A lone arginine, the only one in the target, sits at one side of a binding site that extends across beta strands to a partly hydrophobic helix. The target is a DUF2922 domain-containing protein from Selenomonas, possibly just one domain of it, and the binder is a nanobody.

Target sequence: MAKALKMVFKLSDTQTATVSLADPKAGLTKAEAEAVMTDMIAKNALVVKGVNPKAIKAVYIRSSEDQELA

Starting nanobody: EVQLVESGGGLVQPGRSLTLSCAASGFTVSTSNMGWYRQAPGKQRELVALIFGSYKYYADSVKGRFTISRDNAKNSIYLQMNSLRPEDTALYYCAKLELYIDDDGVDDEKYWGQGTQVTVSS

Every structure and outcome here is a computational prediction, and none is a measurement. Residues are numbered sequentially along each chain. Each candidate makes substitutions in the working design, the best nanobody so far.

Q: What happens on changing leucine 99 to serine, isoleucine 101 to glycine and valine 106 to isoleucine? In the binder's CDR3 loop, Leu99 rests on target Leu46, Ile101 meets target Ala17 and Val48, and Val106 grazes target Arg62.

A: Computed binding goes down, and the candidate is dropped. Ser99 and Gly101 only skim the target, Ile106 makes no lasting contact, and binder Asp102 loses its backbone pairing with target Thr16. Lost hydrophobic contact is a likely cause, though the substitutions are not separated.

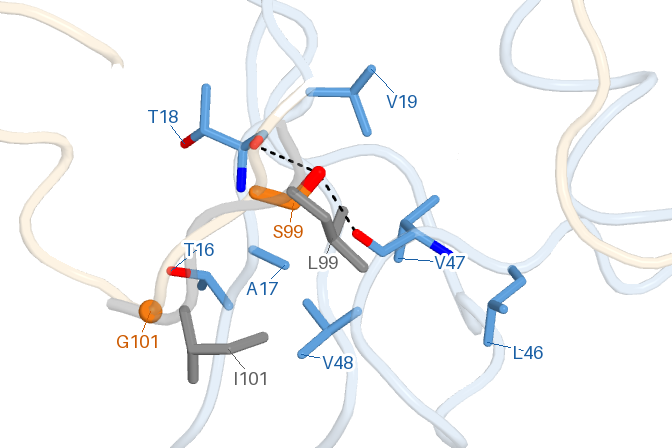
Leucine 99 to serine and isoleucine 101 to glycine near target Ala17, Leu46 and Val48, with old side chains gray, new ones orange and target residues blue. The close-ups each come from a single predicted structure, whose polar contacts are dashed; the text follows the consensus of the predictions, so the two can differ.

Q: What about valine 106 to threonine, where the valine brushes target Arg62?

A: This is predicted to be tolerated, and the working design stays as it is. Thr106 hydrogen-bonds to the arginine, but such a bond may do little more than replace one with water.

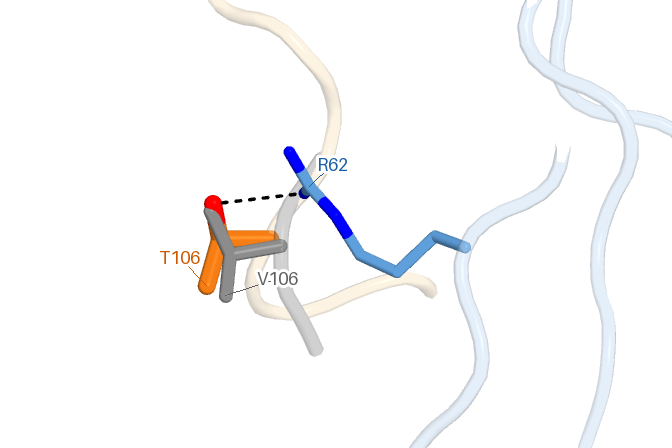
Valine 106 to threonine beside target Arg62.

Q: In CDR3, Lys110 hydrogen-bonds to the backbone of target Ser20 and lies against target Ala22. How does lysine 110 to glutamine fare?

A: It outperforms the working design in silico and is carried forward. Gln110 still touches Ala22 and now bonds to that residue's backbone instead. A neutral amide may suit this stretch of backbone better than a long, charged side chain.

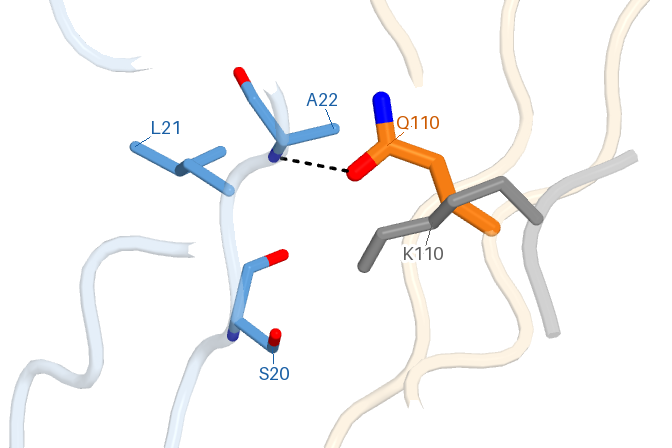
Lysine 110 to glutamine beside target Ser20, Leu21 and Ala22.

Q: In CDR2, Tyr55 covers Asp39, Met40 and Lys43 of the target helix and nearby Ala45. What does tyrosine 55 to valine do?

A: Computed binding is about level, and tyrosine stays. Valine reaches the same residues while contacts elsewhere are both gained and lost, suggesting that a ring is not essential here.

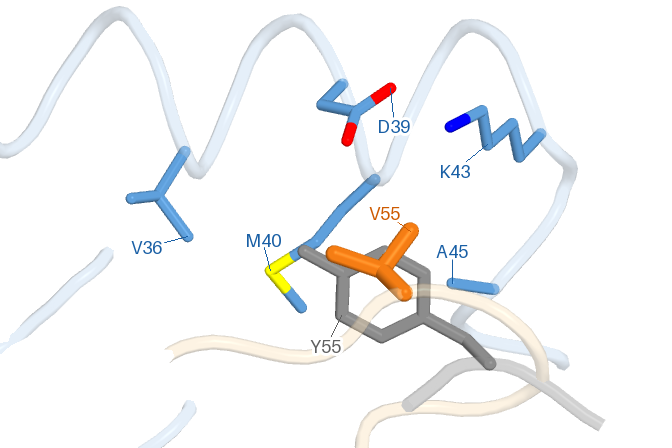
Tyrosine 55 to valine beside target Asp39, Met40, Lys43 and Ala45.

Q: What comes of combining leucine 50 to proline, glutamate 98 to glutamine and valine 106 to lysine? Leu50 in CDR2 leans on target Leu21, while in CDR3 Glu98 skims target Thr18 through Ser20 and Val106 grazes target Arg62.

A: The combination is predicted to be advantageous and becomes the working design. Pro50 has no stable target contact, but binder Phe52 now meets Leu21. Gln98 pairs backbone to backbone with Ser20, and Lys106 lies along Arg62 with its backbone bonded to target Lys6. Longer pairing with the target strand may help, although no single substitution can take the credit.

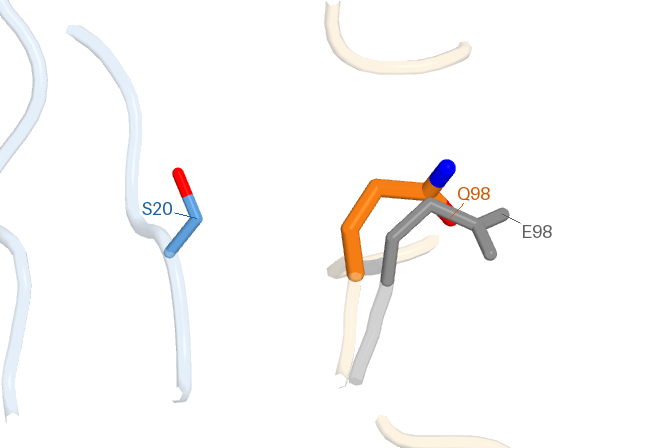
Glutamate 98 to glutamine beside target Ser20.

Q: Asp107 in CDR3 now forms a salt bridge with target Arg62. What is the effect of aspartate 107 to asparagine?

A: The candidate underperforms in silico. Asn107 has no steady partner on the target, and binder Lys106 loses its bond to target Lys6. Since the two side chains are similar in size, the negative charge probably matters.

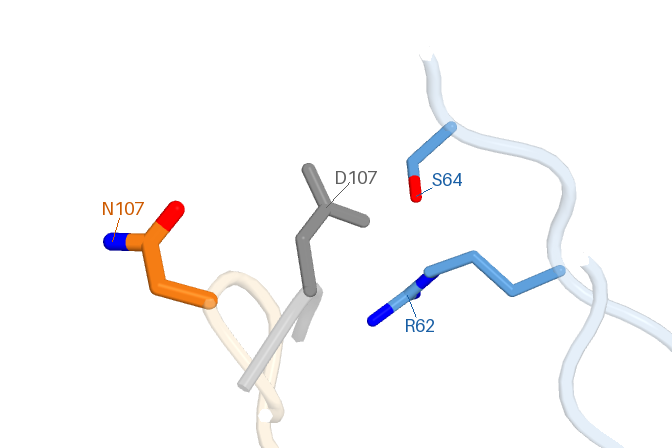
Aspartate 107 to asparagine near target Arg62 and Ser64.

Q: Asp102 in CDR3 touches target Gln15 and bonds to the backbone of target Thr16 through both backbone and side chain. What follows from aspartate 102 to threonine?

A: It is predicted to be damaging. The Thr16 bonds survive, but the Gln15 contact goes, as does the bond from binder Asp103 to target Thr18. The branched threonine may shift this part of the loop.

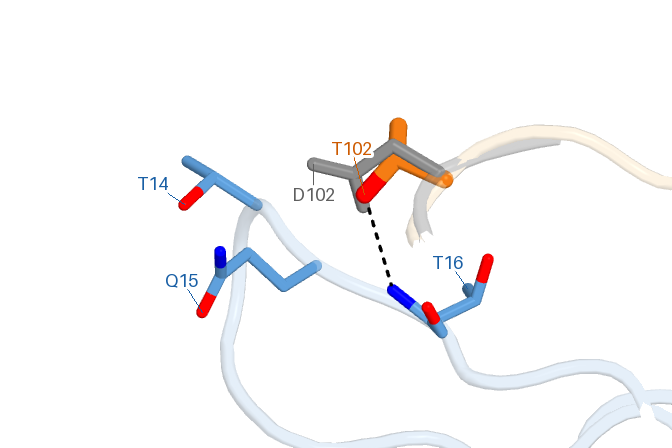
Aspartate 102 to threonine beside target Thr14, Gln15 and Thr16.

Q: How do tyrosine 55 to leucine, leucine 97 to serine and aspartate 107 to tyrosine fare together? Tyr55 covers the helix and now bonds to target Asp39, Leu97 in CDR3 touches target Leu21, and Asp107 pairs with target Arg62.

A: Computed binding goes down. Leu55 stays on the helix without the hydrogen bond, Ser97 hardly reaches Leu21, and Tyr107 loses hold of the target. New contacts elsewhere apparently fail to compensate. The lost salt bridge echoes the asparagine result, but any of these substitutions could contribute.

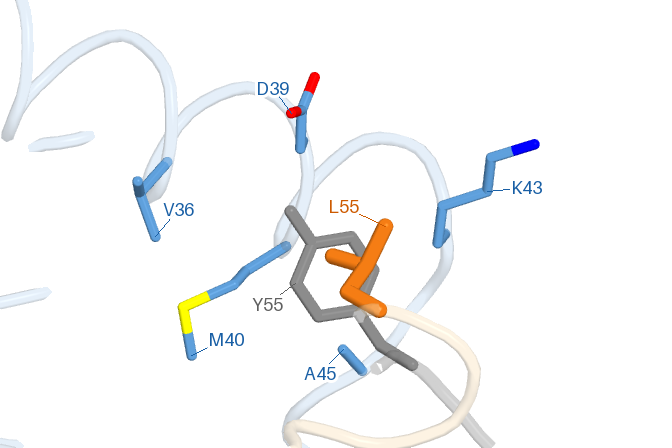
Tyrosine 55 to leucine beside target Asp39, Met40 and Lys43.

Q: Binder Gln98 pairs with target Ser20 through its backbone. What about glutamine 98 to tryptophan?

A: This underperforms badly in silico. The backbone bond remains, and binder Tyr57 loses contact with target Val36. The bulky ring may strain the loop, but the contacts do not explain so large a drop.

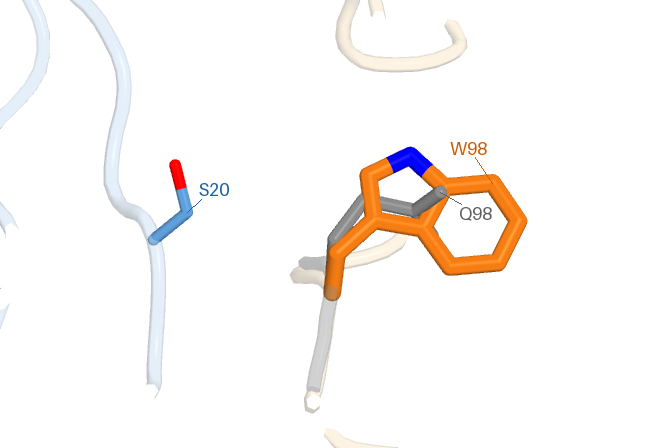
Glutamine 98 to tryptophan beside target Ser20.

Q: Binder Gln110 touches target Ala22 and bonds to its backbone. What does glutamine 110 to isoleucine do?

A: Computed binding goes down sharply. Ile110 still touches Ala22, but its side chain cannot hydrogen-bond, a plausible reason for the loss. The bond to target Lys6 also moves from binder Lys106 to Gly105.

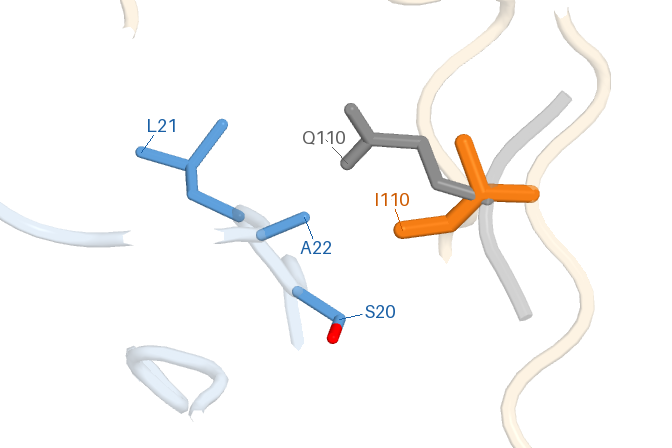
Glutamine 110 to isoleucine beside target Ser20, Leu21 and Ala22.

Q: What results from threonine 31 to glutamine, phenylalanine 52 to isoleucine and leucine 99 to serine? Thr31 in CDR1 grazes target Val47, Phe52 in CDR2 sits against target Val19, Leu21, Met40 and Ala45, and Leu99 now meets target Val19 and Val48.

A: The set is predicted to be damaging. Gln31 makes no lasting contact, Ile52 keeps Val19 and Met40, and Ser99 keeps only Val19. Serine 99 again appears in a losing candidate, which casts suspicion on it without isolating its effect.

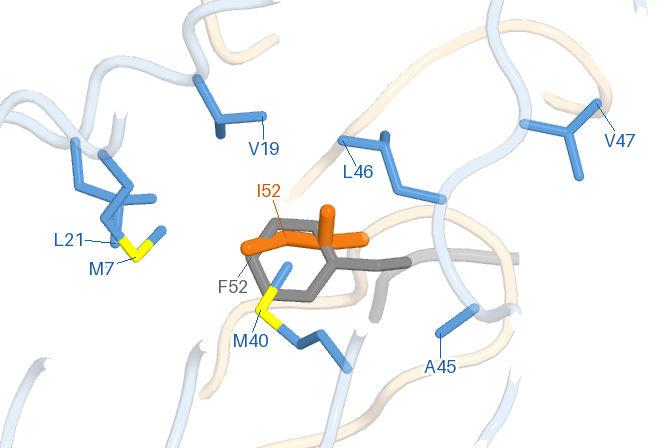
Phenylalanine 52 to isoleucine near target Val19, Leu21, Met40 and Ala45.

Q: What about glutamine 110 to tyrosine, replacing the amide bonded to the backbone of target Ala22?

A: It underperforms by a wide margin in silico. Tyr110 spreads over target Ser20, Leu21 and Ala22 and hydrogen-bonds to Ser20, but the Ala22 bond is gone. Broader contact seems a poor exchange for that bond.

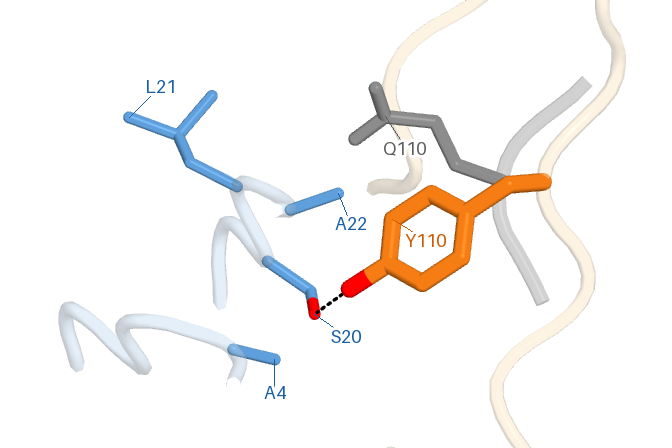
Glutamine 110 to tyrosine near target Ala4, Ser20, Leu21 and Ala22.

Q: How does aspartate 102 to histidine fare, where the aspartate touches target Gln15 and bonds to target Thr16?

A: Computed binding goes down. His102 retains the Gln15 contact and the backbone pairing, but loses the side-chain bond to Thr16. Histidine and threonine each preserve only part of what aspartate does, which may be why both fall short.

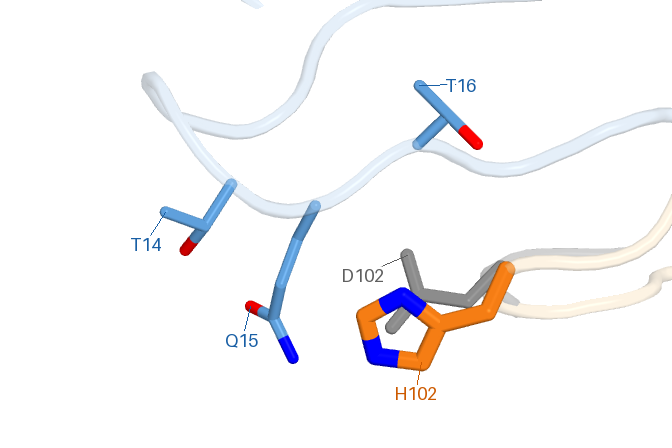
Aspartate 102 to histidine beside target Thr14, Gln15 and Thr16.

Q: What happens with glutamine 110 to valine, a smaller side chain where the glutamine bonds to target Ala22?

A: The substitution is predicted to be severely damaging. Val110 scarcely reaches Ala22, and binder Leu97 loses target Leu21. Valine probably lacks both the reach and the polar tip this position needs.

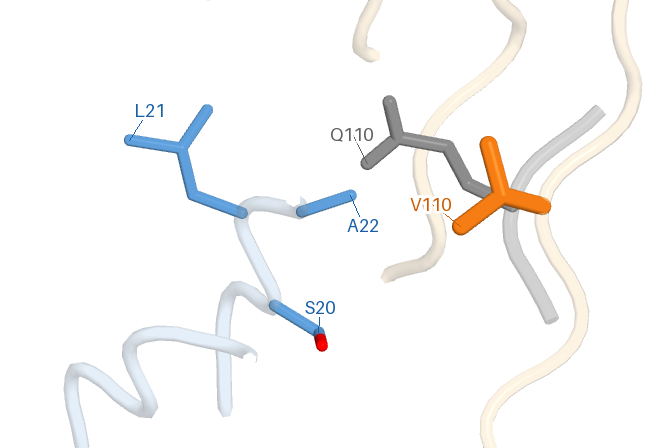
Glutamine 110 to valine beside target Ser20, Leu21 and Ala22.

Q: What about tyrosine 100 to leucine, lysine 106 to asparagine and glutamine 110 to threonine? In CDR3, Tyr100 pairs with the backbone of target Thr18, Lys106 engages target Lys6 and Arg62, and Gln110 bonds to target Ala22.

A: This candidate underperforms in silico. Leu100 keeps the backbone pairing, Asn106 bonds to Arg62 rather than Lys6, and Thr110 only brushes Ala22. The missing Ala22 bond fits earlier results, though its share of the loss is unknown.

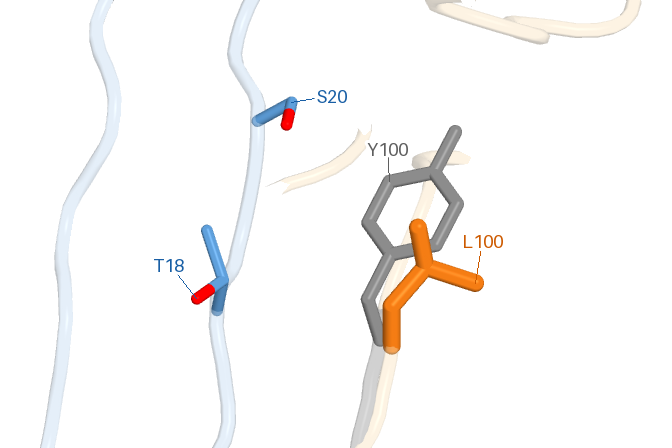
Tyrosine 100 to leucine beside target Thr18 and Ser20.

Q: How do serine 32 to phenylalanine, tyrosine 100 to serine and glutamine 110 to phenylalanine fare? Ser32 in CDR1 grazes target Val47, while Tyr100 and Gln110 bond to the target backbone at Thr18 and Ala22 respectively.

A: Computed binding goes down steeply. Phe32 remains marginal and Ser100 keeps the pairing. Phe110 touches target Ala4 and Ser20 through Ala22 without a hydrogen bond, and binder Asp104 loses its bond to target Tyr60. The resemblance to tyrosine 110 is suggestive, but the other substitutions may also matter.

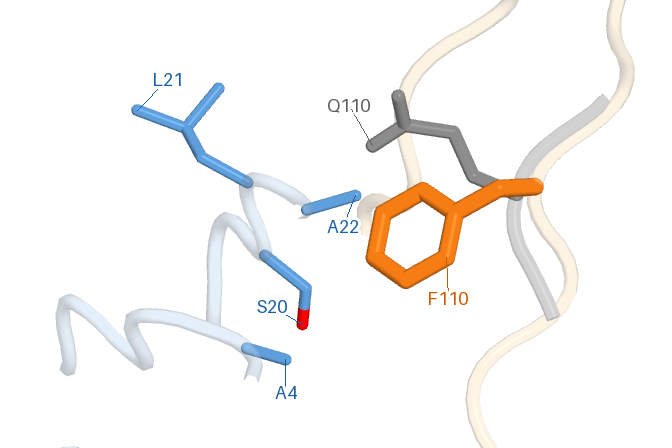
Glutamine 110 to phenylalanine near target Ala4, Ser20, Leu21 and Ala22.

Q: Binder Phe52 sits against target Val19, Leu21, Met40 and Ala45. What does phenylalanine 52 to isoleucine do alone?

A: Computed binding goes up, and the substitution is kept. Ile52 contacts Val19, Leu21 and Met40, while binder Ser54 gains a backbone pairing with Ala45. The smaller side chain may fill the hydrophobic patch while letting CDR2 settle closer. The earlier loss with Ile52 therefore probably arises from its companion substitutions or their combination with it.

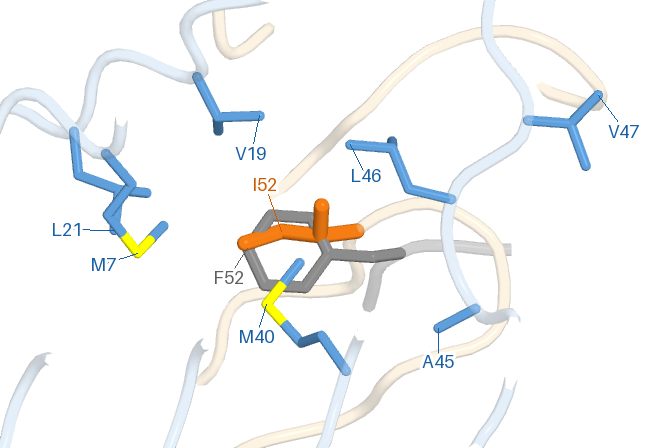
Phenylalanine 52 to isoleucine among target Val19, Leu21, Met40 and Ala45.

Q: With binder Ile52 against target Val19, Leu21 and Met40, what does isoleucine 52 to leucine do?

A: It is predicted to be highly damaging, so isoleucine stays. Leu52 holds only Met40, binder Ser54 loses its new pairing, and binder Tyr55 loses its bond to target Asp39 and its contact with target Lys43. Because the two residues are isomers, shape is the likely cause.

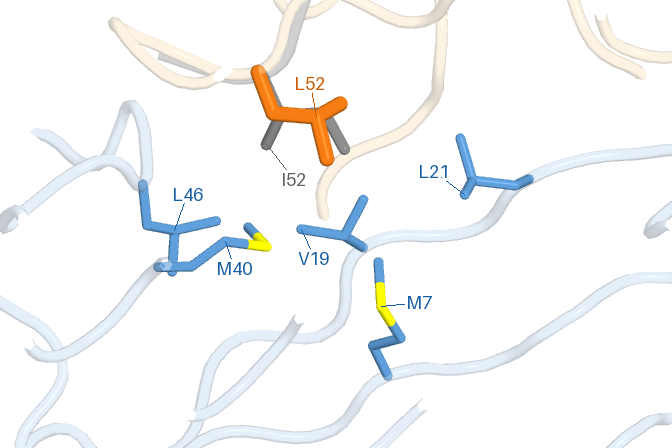
Isoleucine 52 to leucine near target Val19, Leu21 and Met40.

The best design overall carries leucine 50 to proline, phenylalanine 52 to isoleucine, glutamate 98 to glutamine, valine 106 to lysine and lysine 110 to glutamine. It far outperforms the starting nanobody in silico, and its interface is modelled with confidence.

Final nanobody: EVQLVESGGGLVQPGRSLTLSCAASGFTVSTSNMGWYRQAPGKQRELVAPIIGSYKYYADSVKGRFTISRDNAKNSIYLQMNSLRPEDTALYYCAKLQLYIDDDGKDDEQYWGQGTQVTVSS

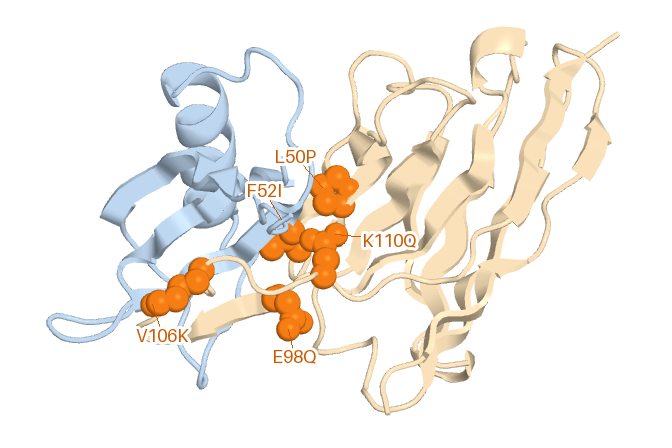
The final complex, with the target pale blue, the binder pale orange and side chains that differ from the start as orange spheres.

Against this target, the predictions favor a CDR3 whose backbone at positions 98, 100 and 102 pairs with target Ser20, Thr18 and Thr16. At one end of that strand they favor binder Asp102, and at the other binder Gln110, whose amide bonds to the backbone of target Ala22, a residue also contacted by framework Tyr37 and Trp112. Target Arg62 is met by negative charge from binder Asp107 and from Asp104, which is never varied.

On the hydrophobic patch of target Val19, Leu21 and Met40, they favor isoleucine at binder position 52, with tyrosine or valine at 55 covering the helix. Hydrophobic side chains at binder positions 97, 99 and 101 also seem worth keeping, although that evidence comes only from combined substitutions. The predictions argue against leucine at 52, tryptophan at 98, threonine or histidine at 102, losing the charge at 107, and hydrophobic or aromatic residues at 110, even those that touch more of the target.